# Designing a minibinder against archaeal ribosomal protein eS6

The site on archaeal eS6, a protein of the small ribosomal subunit, posed a mixed chemical problem. It was built largely from loops, with nonpolar side chains and exposed backbone scattered among lysines, arginines and glutamates. A binder had to fit this uneven surface while compensating for the water it displaced from polar groups.

Target sequence: MVSFKLVIGSKDGKCVQKEVQEPEAKTLLGKKIGDMISGDHLGFAGYEFQITGGSDYCGFPMRKDIEGFSRKKILAVEAIGLRKKAKGVRTRKTICGNTIHPKISQVNLKITKEGKEPIVAPPKTEEKK

Starting minibinder of 90 residues: GDEDDEGDLSEPSFDRLLNRAFRRILRLADRLGVSEIIELFDRMFQVSDRGNDAIQDAESERERRRVVRRAKREVRRRLRRILRDIRAMA

Backbone model:
């Protein structure tokens, strides 16, 4: 039915990306930033995650403090992680609410419980020798 | 930094209506395909975006109240058509 790109961050600052599709993606619909989810149905047995953010198909970011599904315009300075182009711009910016829906393209997750198998590759070690 | 004051730009009664409408679509569209669910959400976003823009652009409290009532009516009308379409697909 839908697919999402999961961006899973570890404490080391590394990210793992995984696409999930129906039916796994369907379990995310209606969830909010801050909700805890199990990794068992996402291919990460034993893991638990917290939804920390996301973006829609146009790249508009989700905000935890904005309840609901709809896009909104807010008065914002560069508080939404724009680090490249904007210099102190105070404009109306389009953002998404805090709830996952089918037109969300990316869901950001934070590991809250480690499973048995690592999902983030360790630093390169020369084990093959 | 400083948190934006969305209370001035938002309309809680419209937001509640939209949230209920979207969740109802999700529940009833559970057996539909991805492209159909996306299309249903697009149809609802059309009216939600128009409503939010009109509320934001209102220049007086009287105009805002008129715009809010109109936006809610359009959401309810769109939702009814969407739900009818979902049932016709059963």
């Amino acid at each position: 039915m839908v697919s999402f790109k999961l961006v899973i961050g570890s404490k080391d600052g590394k990210c793992v990306q995984k696409e999930v599709q129906e039916p796994e993606a369907k379990t995310l619909l209606g969830k909010k930033i801050g909700d805890m989810i199990s990794g068992d149905h996402l291919g990460f047995a034993g893991y638990e995650f917290q939804i920390t953010g996301g973006s829609d198909y146009c790249g508009f970011p989700m905000r935890k403090d904005i309840e609901g599904f709809s896009r909104k315009k807010i008065l914002a300075v560069e508080a939404i992680g724009l680090r490249k182009k904007a210099k102190g711009v105070r404009t109306r910016k389009t953002i998404c609410g805090n709830t996952i829906h089918p037109k969300i393209s990316q869901v950001n997750l934070k590991i809250t419980k480690e499973g048995k198998e690592p999902i983030v590759a360790p630093p390169k070690t020369e084990e093959k020798k | 930094g400083d948190e934006d004051d969305e209370g001035d730009l938002s309309e809680p009664s419209f937001d509640r209506l939209l949230n209920r409408a979207f969740r109802r679509i999700l529940r009833l569209a559970d057996r539909l395909g991805v492209s159909e669910i996306i299309e249903l959400f697009d149809r609802m976003f059309q009216v939600s975006d128009r409503g939010n823009d009109a509320i934001q652009d209102a220049e007086s409290e009287r105009e805002r109240r008129r715009v809010v009532r109109r936006a809610k009516r359009e959401v309810r009308r769109r939702l009814r058509r969407i739900l009818r379409d979902i049932r016709a697909m059963a």

All structures and effects on binding were computed rather than measured, with each verdict reflecting how a predictive model scored the interface. The binder met the target mainly through two helices. Each trial made one mutation in the reference, meaning the best design up to that point, and only improvements were carried forward.

## 1. Phe41→Ile

Phe41→Ile, in the binder's second helix, was inferior by the score. Phenylalanine had rested against target Phe69, His101 and Pro102, whereas isoleucine reached only Pro102. A new hydrogen bond from binder Ser48 to target Ser70 apparently could not replace a ring that spanned two target loops.

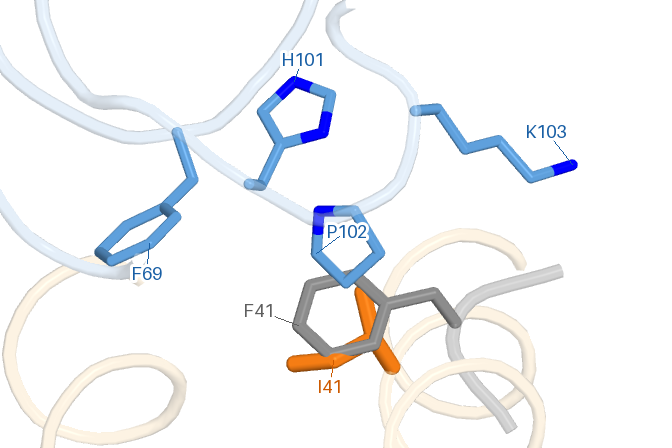
Binder Phe41→Ile, with the old side chain in gray, the new one in orange and target Phe69, His101, Pro102 and Lys103 in blue. Here and below, any dashes link polar atoms that lie close in one sampled model; the description keeps to bonds found in a majority of the models.

## 2. Ile37→Tyr

Ile37→Tyr, in the second helix, was superior by the score and became part of the reference. Isoleucine had touched only target Pro102, while tyrosine added Val2 and Lys26. Its longer reach probably outweighed two losses: the backbone hydrogen bond from binder Asp30 to target Lys26, and binder Val34's contact with target Glu22.

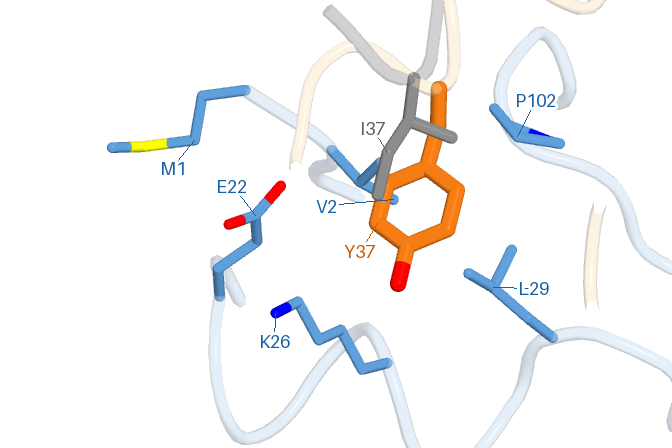
Binder Ile37→Tyr with target Val2, Lys26, Leu29 and Pro102.

## 3. Phe41→Leu

By the score, Phe41→Leu was far inferior to the reference. Leucine kept target Pro102 but lost Phe69 and His101, and the binder shifted on the target, separating its Leu26 from target Leu29. Hydrophobicity alone seemed insufficient without the breadth of a ring.

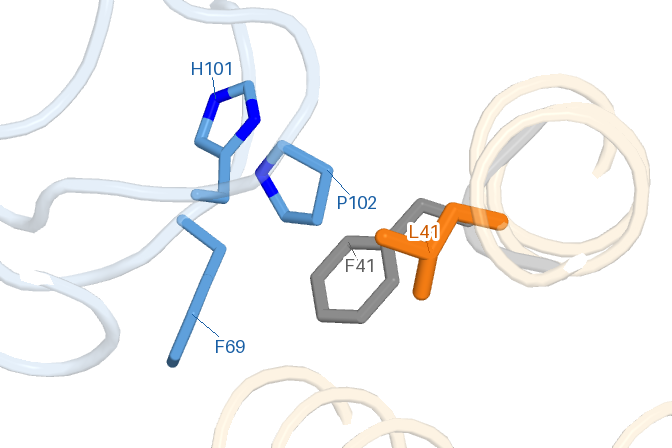
Binder Phe41→Leu beside target Phe69, His101 and Pro102.

## 4. Phe14→Tyr

Phe14→Tyr, in the first helix, proved superior by the score and joined Tyr37 in the reference. Neither ring touched the target consistently. Elsewhere, binder Glu11 gained a salt bridge to target Lys72 and binder Val34 met target Val2 and Glu22, while other contacts lapsed. The benefit may have been indirect, since no contact at the mutated position explained it.

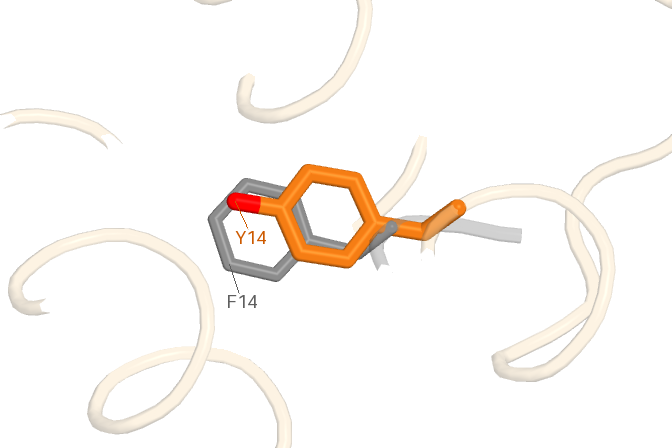
Binder Phe14→Tyr, with no target residue near enough to be drawn.

## 5. Leu26→Ser

The first-helix mutation Leu26→Ser was inferior by the score. Leucine had lain against target Leu29, but serine found no lasting partner, and binder Arg23 lost its hydrogen bond to the backbone of target Gly30. A small polar group was probably a poor cover for this nonpolar spot.

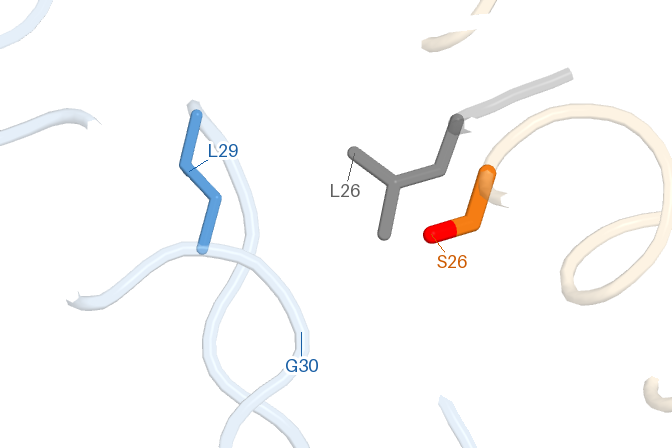
Binder Leu26→Ser near target Leu29 and Gly30.

## 6. Ser48→Gln

Ser48→Gln, in the second helix, came out far inferior by the score. Serine had only grazed target Ser70, whereas glutamine pressed against Ser70 and Arg71 and hydrogen-bonded to the latter's backbone. However, the links from binder Glu11 to target Lys72 and binder Arg23 to target Gly30 disappeared, suggesting that the added bulk disturbed the wider fit.

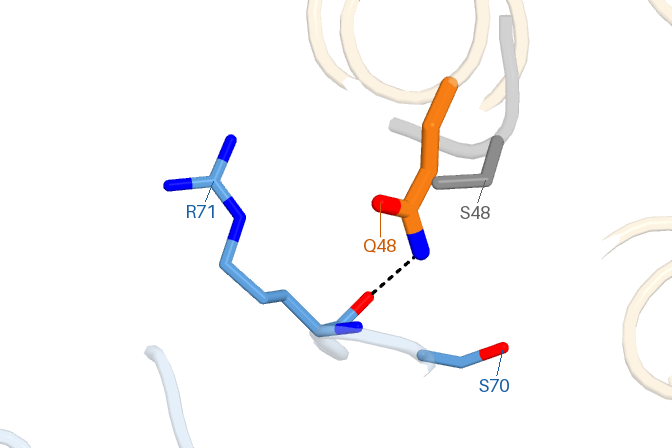
Binder Ser48→Gln with target Ser70 and Arg71.

## 7. Ile38→Met

With Ile38→Met in the second helix, the design was inferior by the score. Isoleucine had nestled among target Met1, Val2 and Pro102, and methionine retained only Pro102. The branched side chain may have filled the space beside the target's amino terminus better than a flexible one.

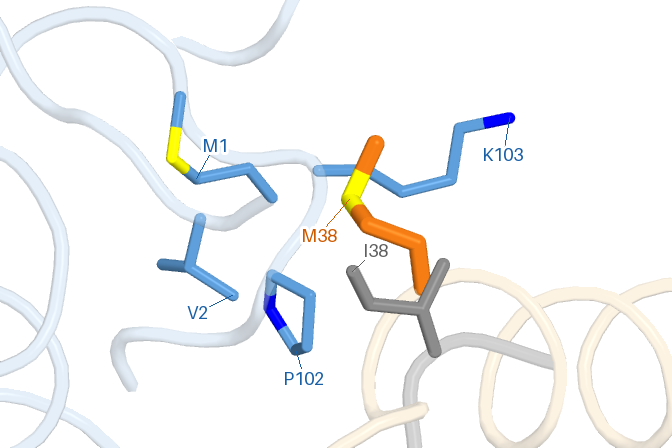
Binder Ile38→Met among target Met1, Val2, Pro102 and Lys103.

## 8. Phe41→Glu

Phe41→Glu was far inferior by the score. Glutamate stayed against target His101 and Pro102 and formed hydrogen bonds to His101 and the Lys103 backbone, but it lost Phe69. Those bonds probably could not repay the loss of aromatic packing and the cost of stripping water from a carboxylate.

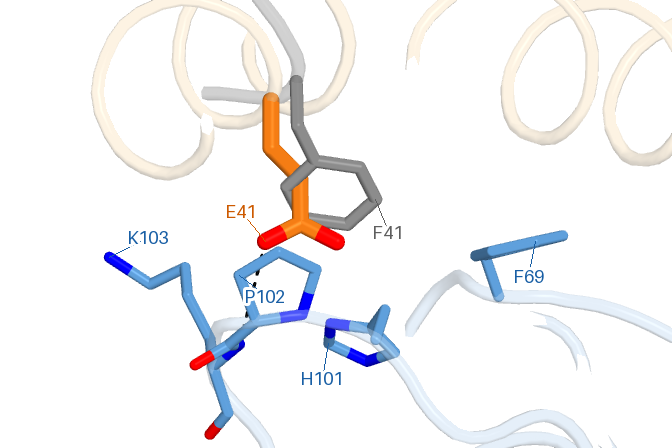
Binder Phe41→Glu with target Phe69, His101, Pro102 and Lys103.

## 9. Asp49→Val

Asp49→Val, in the second helix, left the score essentially unchanged and was not kept. Aspartate had formed a salt bridge with target Arg71, while valine made no persistent contact. Either the bridge contributed little, as is common for charges exposed to water, or adjustments elsewhere offset its loss.

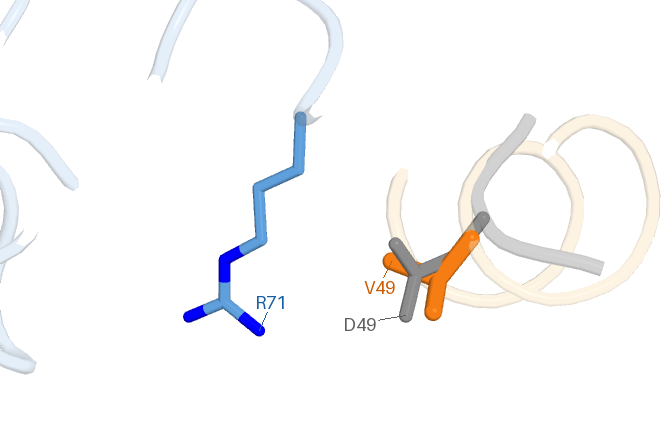
Binder Asp49→Val beside target Arg71.

## 10. Leu26→Thr

Leu26→Thr gave a design far inferior by the score. Threonine only brushed target Leu29, and binder Arg23 again lost its bond to target Gly30. The shorter side chain apparently could not stand in for leucine, though the contacts did not explain why the penalty exceeded serine's.

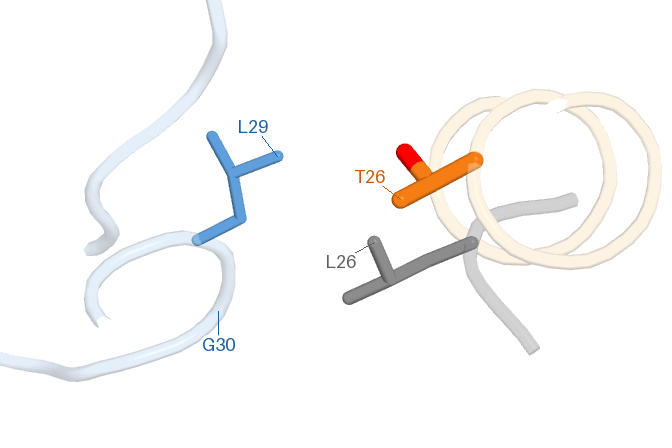
Binder Leu26→Thr with target Leu29 and Gly30.

## 11. Phe41→Ile

Phe41→Ile, now in the reference carrying Tyr14 and Tyr37, was again inferior by the score. Isoleucine held target Pro102 and Lys103 but gave up Phe69 and His101. The same two partners had been lost in trial 1, suggesting that the tyrosines had not lessened the need for this ring.

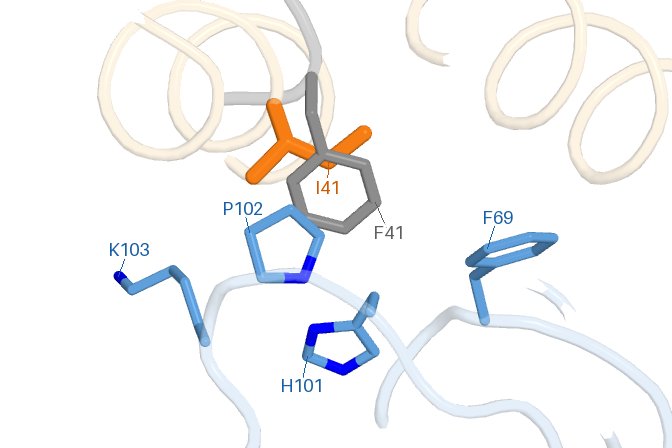
Binder Phe41→Ile near target Phe69, His101, Pro102 and Lys103.

## 12. Leu26→Asn

By the score, Leu26→Asn was far inferior. Although close to leucine in size, asparagine lost the contact with target Leu29, and binder Arg23 and Glu11 lost their bonds to target Gly30 and Lys72, respectively. Together with serine and threonine, this pointed to a need for nonpolar bulk.

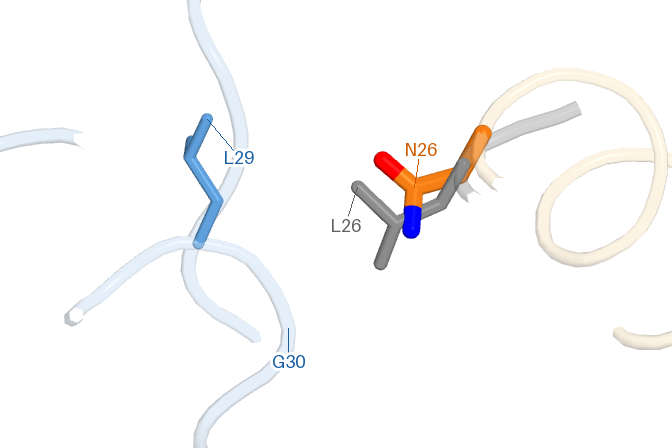
Binder Leu26→Asn beside target Leu29 and Gly30.

## 13. Phe22→Trp

Phe22→Trp, in the first helix, was inferior by the score. Tryptophan preserved the contact with target Phe69 and added Ser70, but binder Val34 came away from target Val2, Glu22 and Lys26. The larger ring may have altered how the helices sat, although the contacts gave no firm cause.

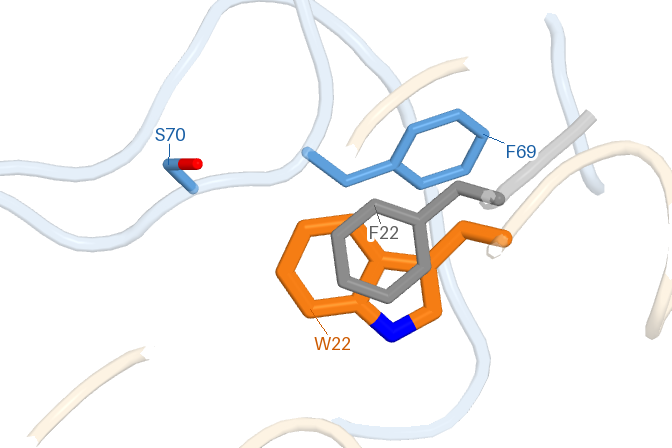
Binder Phe22→Trp with target Phe69 and Ser70.

## 14. Tyr37→Arg

Tyr37→Arg scored about level with the reference, so tyrosine stayed. In this reference, tyrosine lay against target Leu29 and Pro102. Arginine instead touched target Val2 and formed a salt bridge with Glu22, while approaching the like charge of Lys26. These gains and costs seemed to cancel.

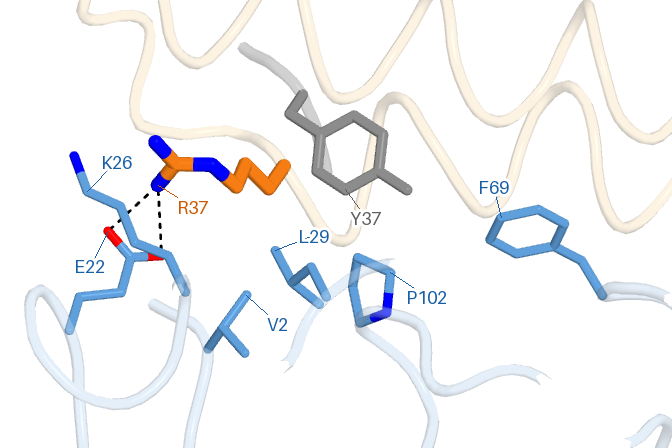
Binder Tyr37→Arg among target Val2, Glu22, Lys26, Leu29 and Pro102.

## 15. Tyr37→Ile

Tyr37→Ile, a return to the starting residue, was far inferior by the score. Isoleucine kept target Pro102 but lost Leu29, and binder Ile38, Phe41 and Phe45 each lost a packing partner. New hydrogen bonds from the binder's backbone apparently did not compensate, supporting the inference that this position needed a longer side chain.

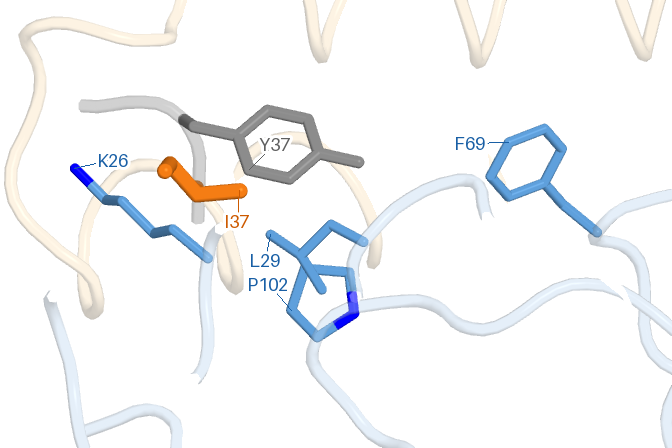
Binder Tyr37→Ile with target Lys26, Leu29, Phe69 and Pro102.

## 16. Asn52→Gln

Asn52→Gln, in the second helix, proved inferior by the score. Asparagine had skimmed target Ser70, Arg71 and Lys72, and glutamine made similarly faint contact with the first two. Binder Val34 lost its packing, but that had also happened without penalty in trial 14, so the cause remained unclear.

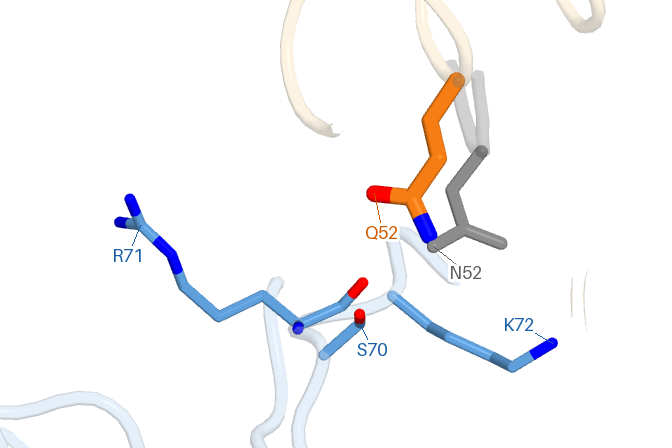
Binder Asn52→Gln near target Ser70, Arg71 and Lys72.

## 17. Phe41→Asn

The design with Phe41→Asn was far inferior by the score. Asparagine retained target Pro102 but lost Phe69, His101 and Lys103. A short polar amide presumably offered neither the reach nor the nonpolar surface to join the two loops.

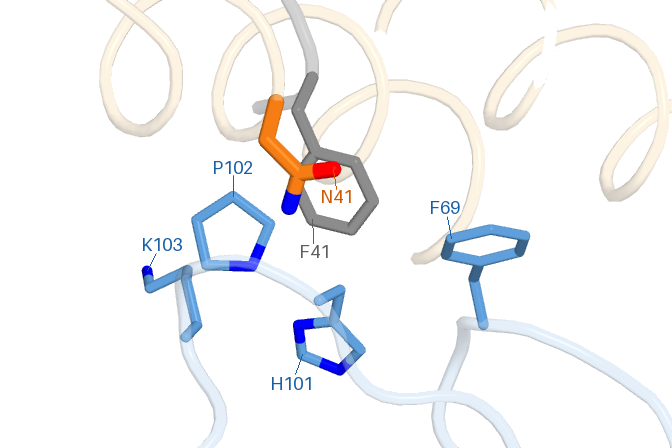
Binder Phe41→Asn beside target Phe69, His101, Pro102 and Lys103.

## 18. Phe41→Tyr

Phe41→Tyr was inferior by the score. Tyrosine kept all of phenylalanine's partners and added hydrogen bonds to target His101 and the Phe69 backbone, while binder Leu26 parted from target Leu29. Accommodating the hydroxyl and removing its water may have cost more than those bonds returned.

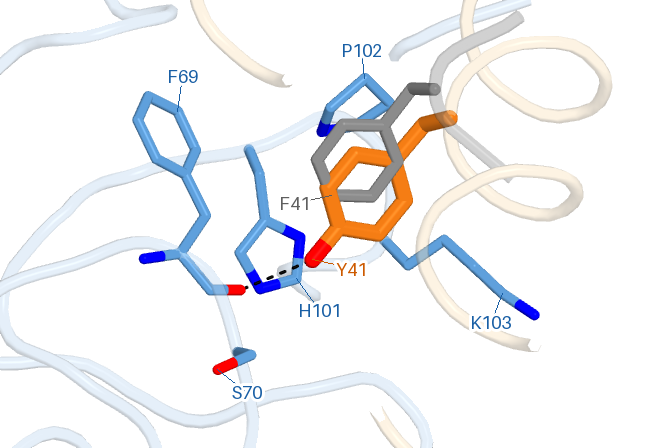
Binder Phe41→Tyr with target Phe69, Ser70, His101, Pro102 and Lys103.

## 19. Asn52→Trp

Asn52→Trp came out inferior by the score. Tryptophan replaced asparagine's glancing contacts with packing against target Lys72 and Lys73, but binder Glu11 lost its salt bridge to Lys72. The large ring may have interfered with that pairing.

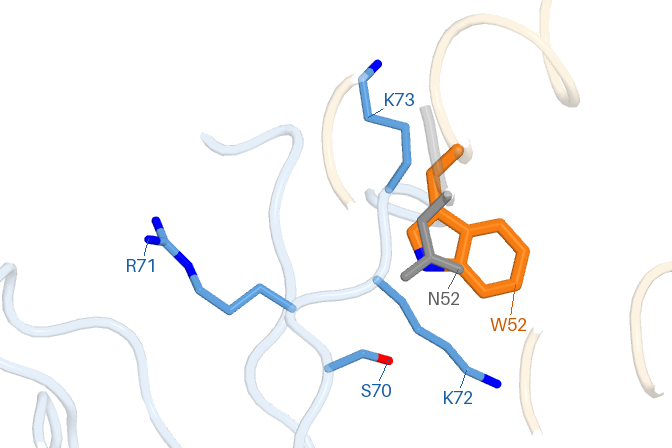
Binder Asn52→Trp near target Ser70, Arg71, Lys72 and Lys73.

## The final design and what the predictions favored

The best design combined Ile37→Tyr and Phe14→Tyr. It was far superior to the start by the score, and its interface was predicted with confidence.

Final sequence: GDEDDEGDLSEPSYDRLLNRAFRRILRLADRLGVSEYIELFDRMFQVSDRGNDAIQDAESERERRRVVRRAKREVRRRLRRILRDIRAMA

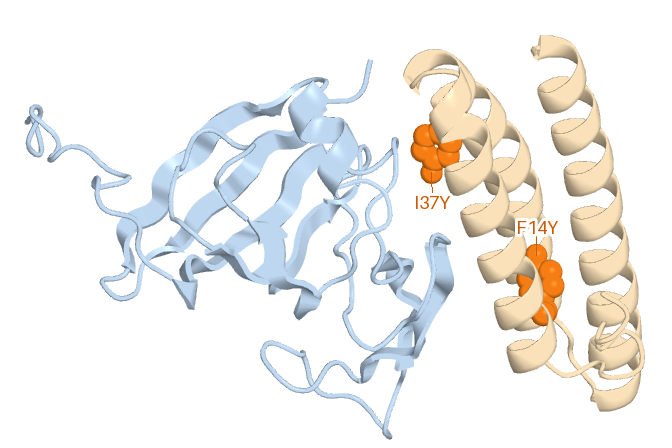
The final complex, with the target in pale blue, the binder in pale orange and the mutated binder side chains Tyr14 and Tyr37 as orange spheres.

The predictions favored a nonpolar center built on binder Phe41, whose ring spanned target Phe69, His101, Pro102 and Lys103. Every replacement tried there was inferior, even tyrosine. Around it, they favored binder Phe22 against target Phe69, binder Leu26 against target Leu29, and the branched binder Ile38 among target Met1, Val2 and Pro102. Binder position 37 did best with a long, polar-tipped side chain, either tyrosine or arginine. Tyrosine was also preferred at binder position 14, for no evident reason.

At the edges, binder Glu11 and Asp15 paired with target Lys72, while binder Asp42, Asp49 and Asp57 paired with target Lys103, Arg71 and Arg92, respectively. Acidic residues suited this basic surface chemically, but only Asp49 was tested, and it appeared dispensable.

For predicted binding, the changes to avoid were smaller or more polar residues at binder positions 26 and 41, methionine at 38, a return to isoleucine at 37, and added bulk at 22, 48 and 52. Several inferior mutations gained hydrogen bonds or packing locally, so the predictions favored a close fit across both helices over extra contacts at any one residue.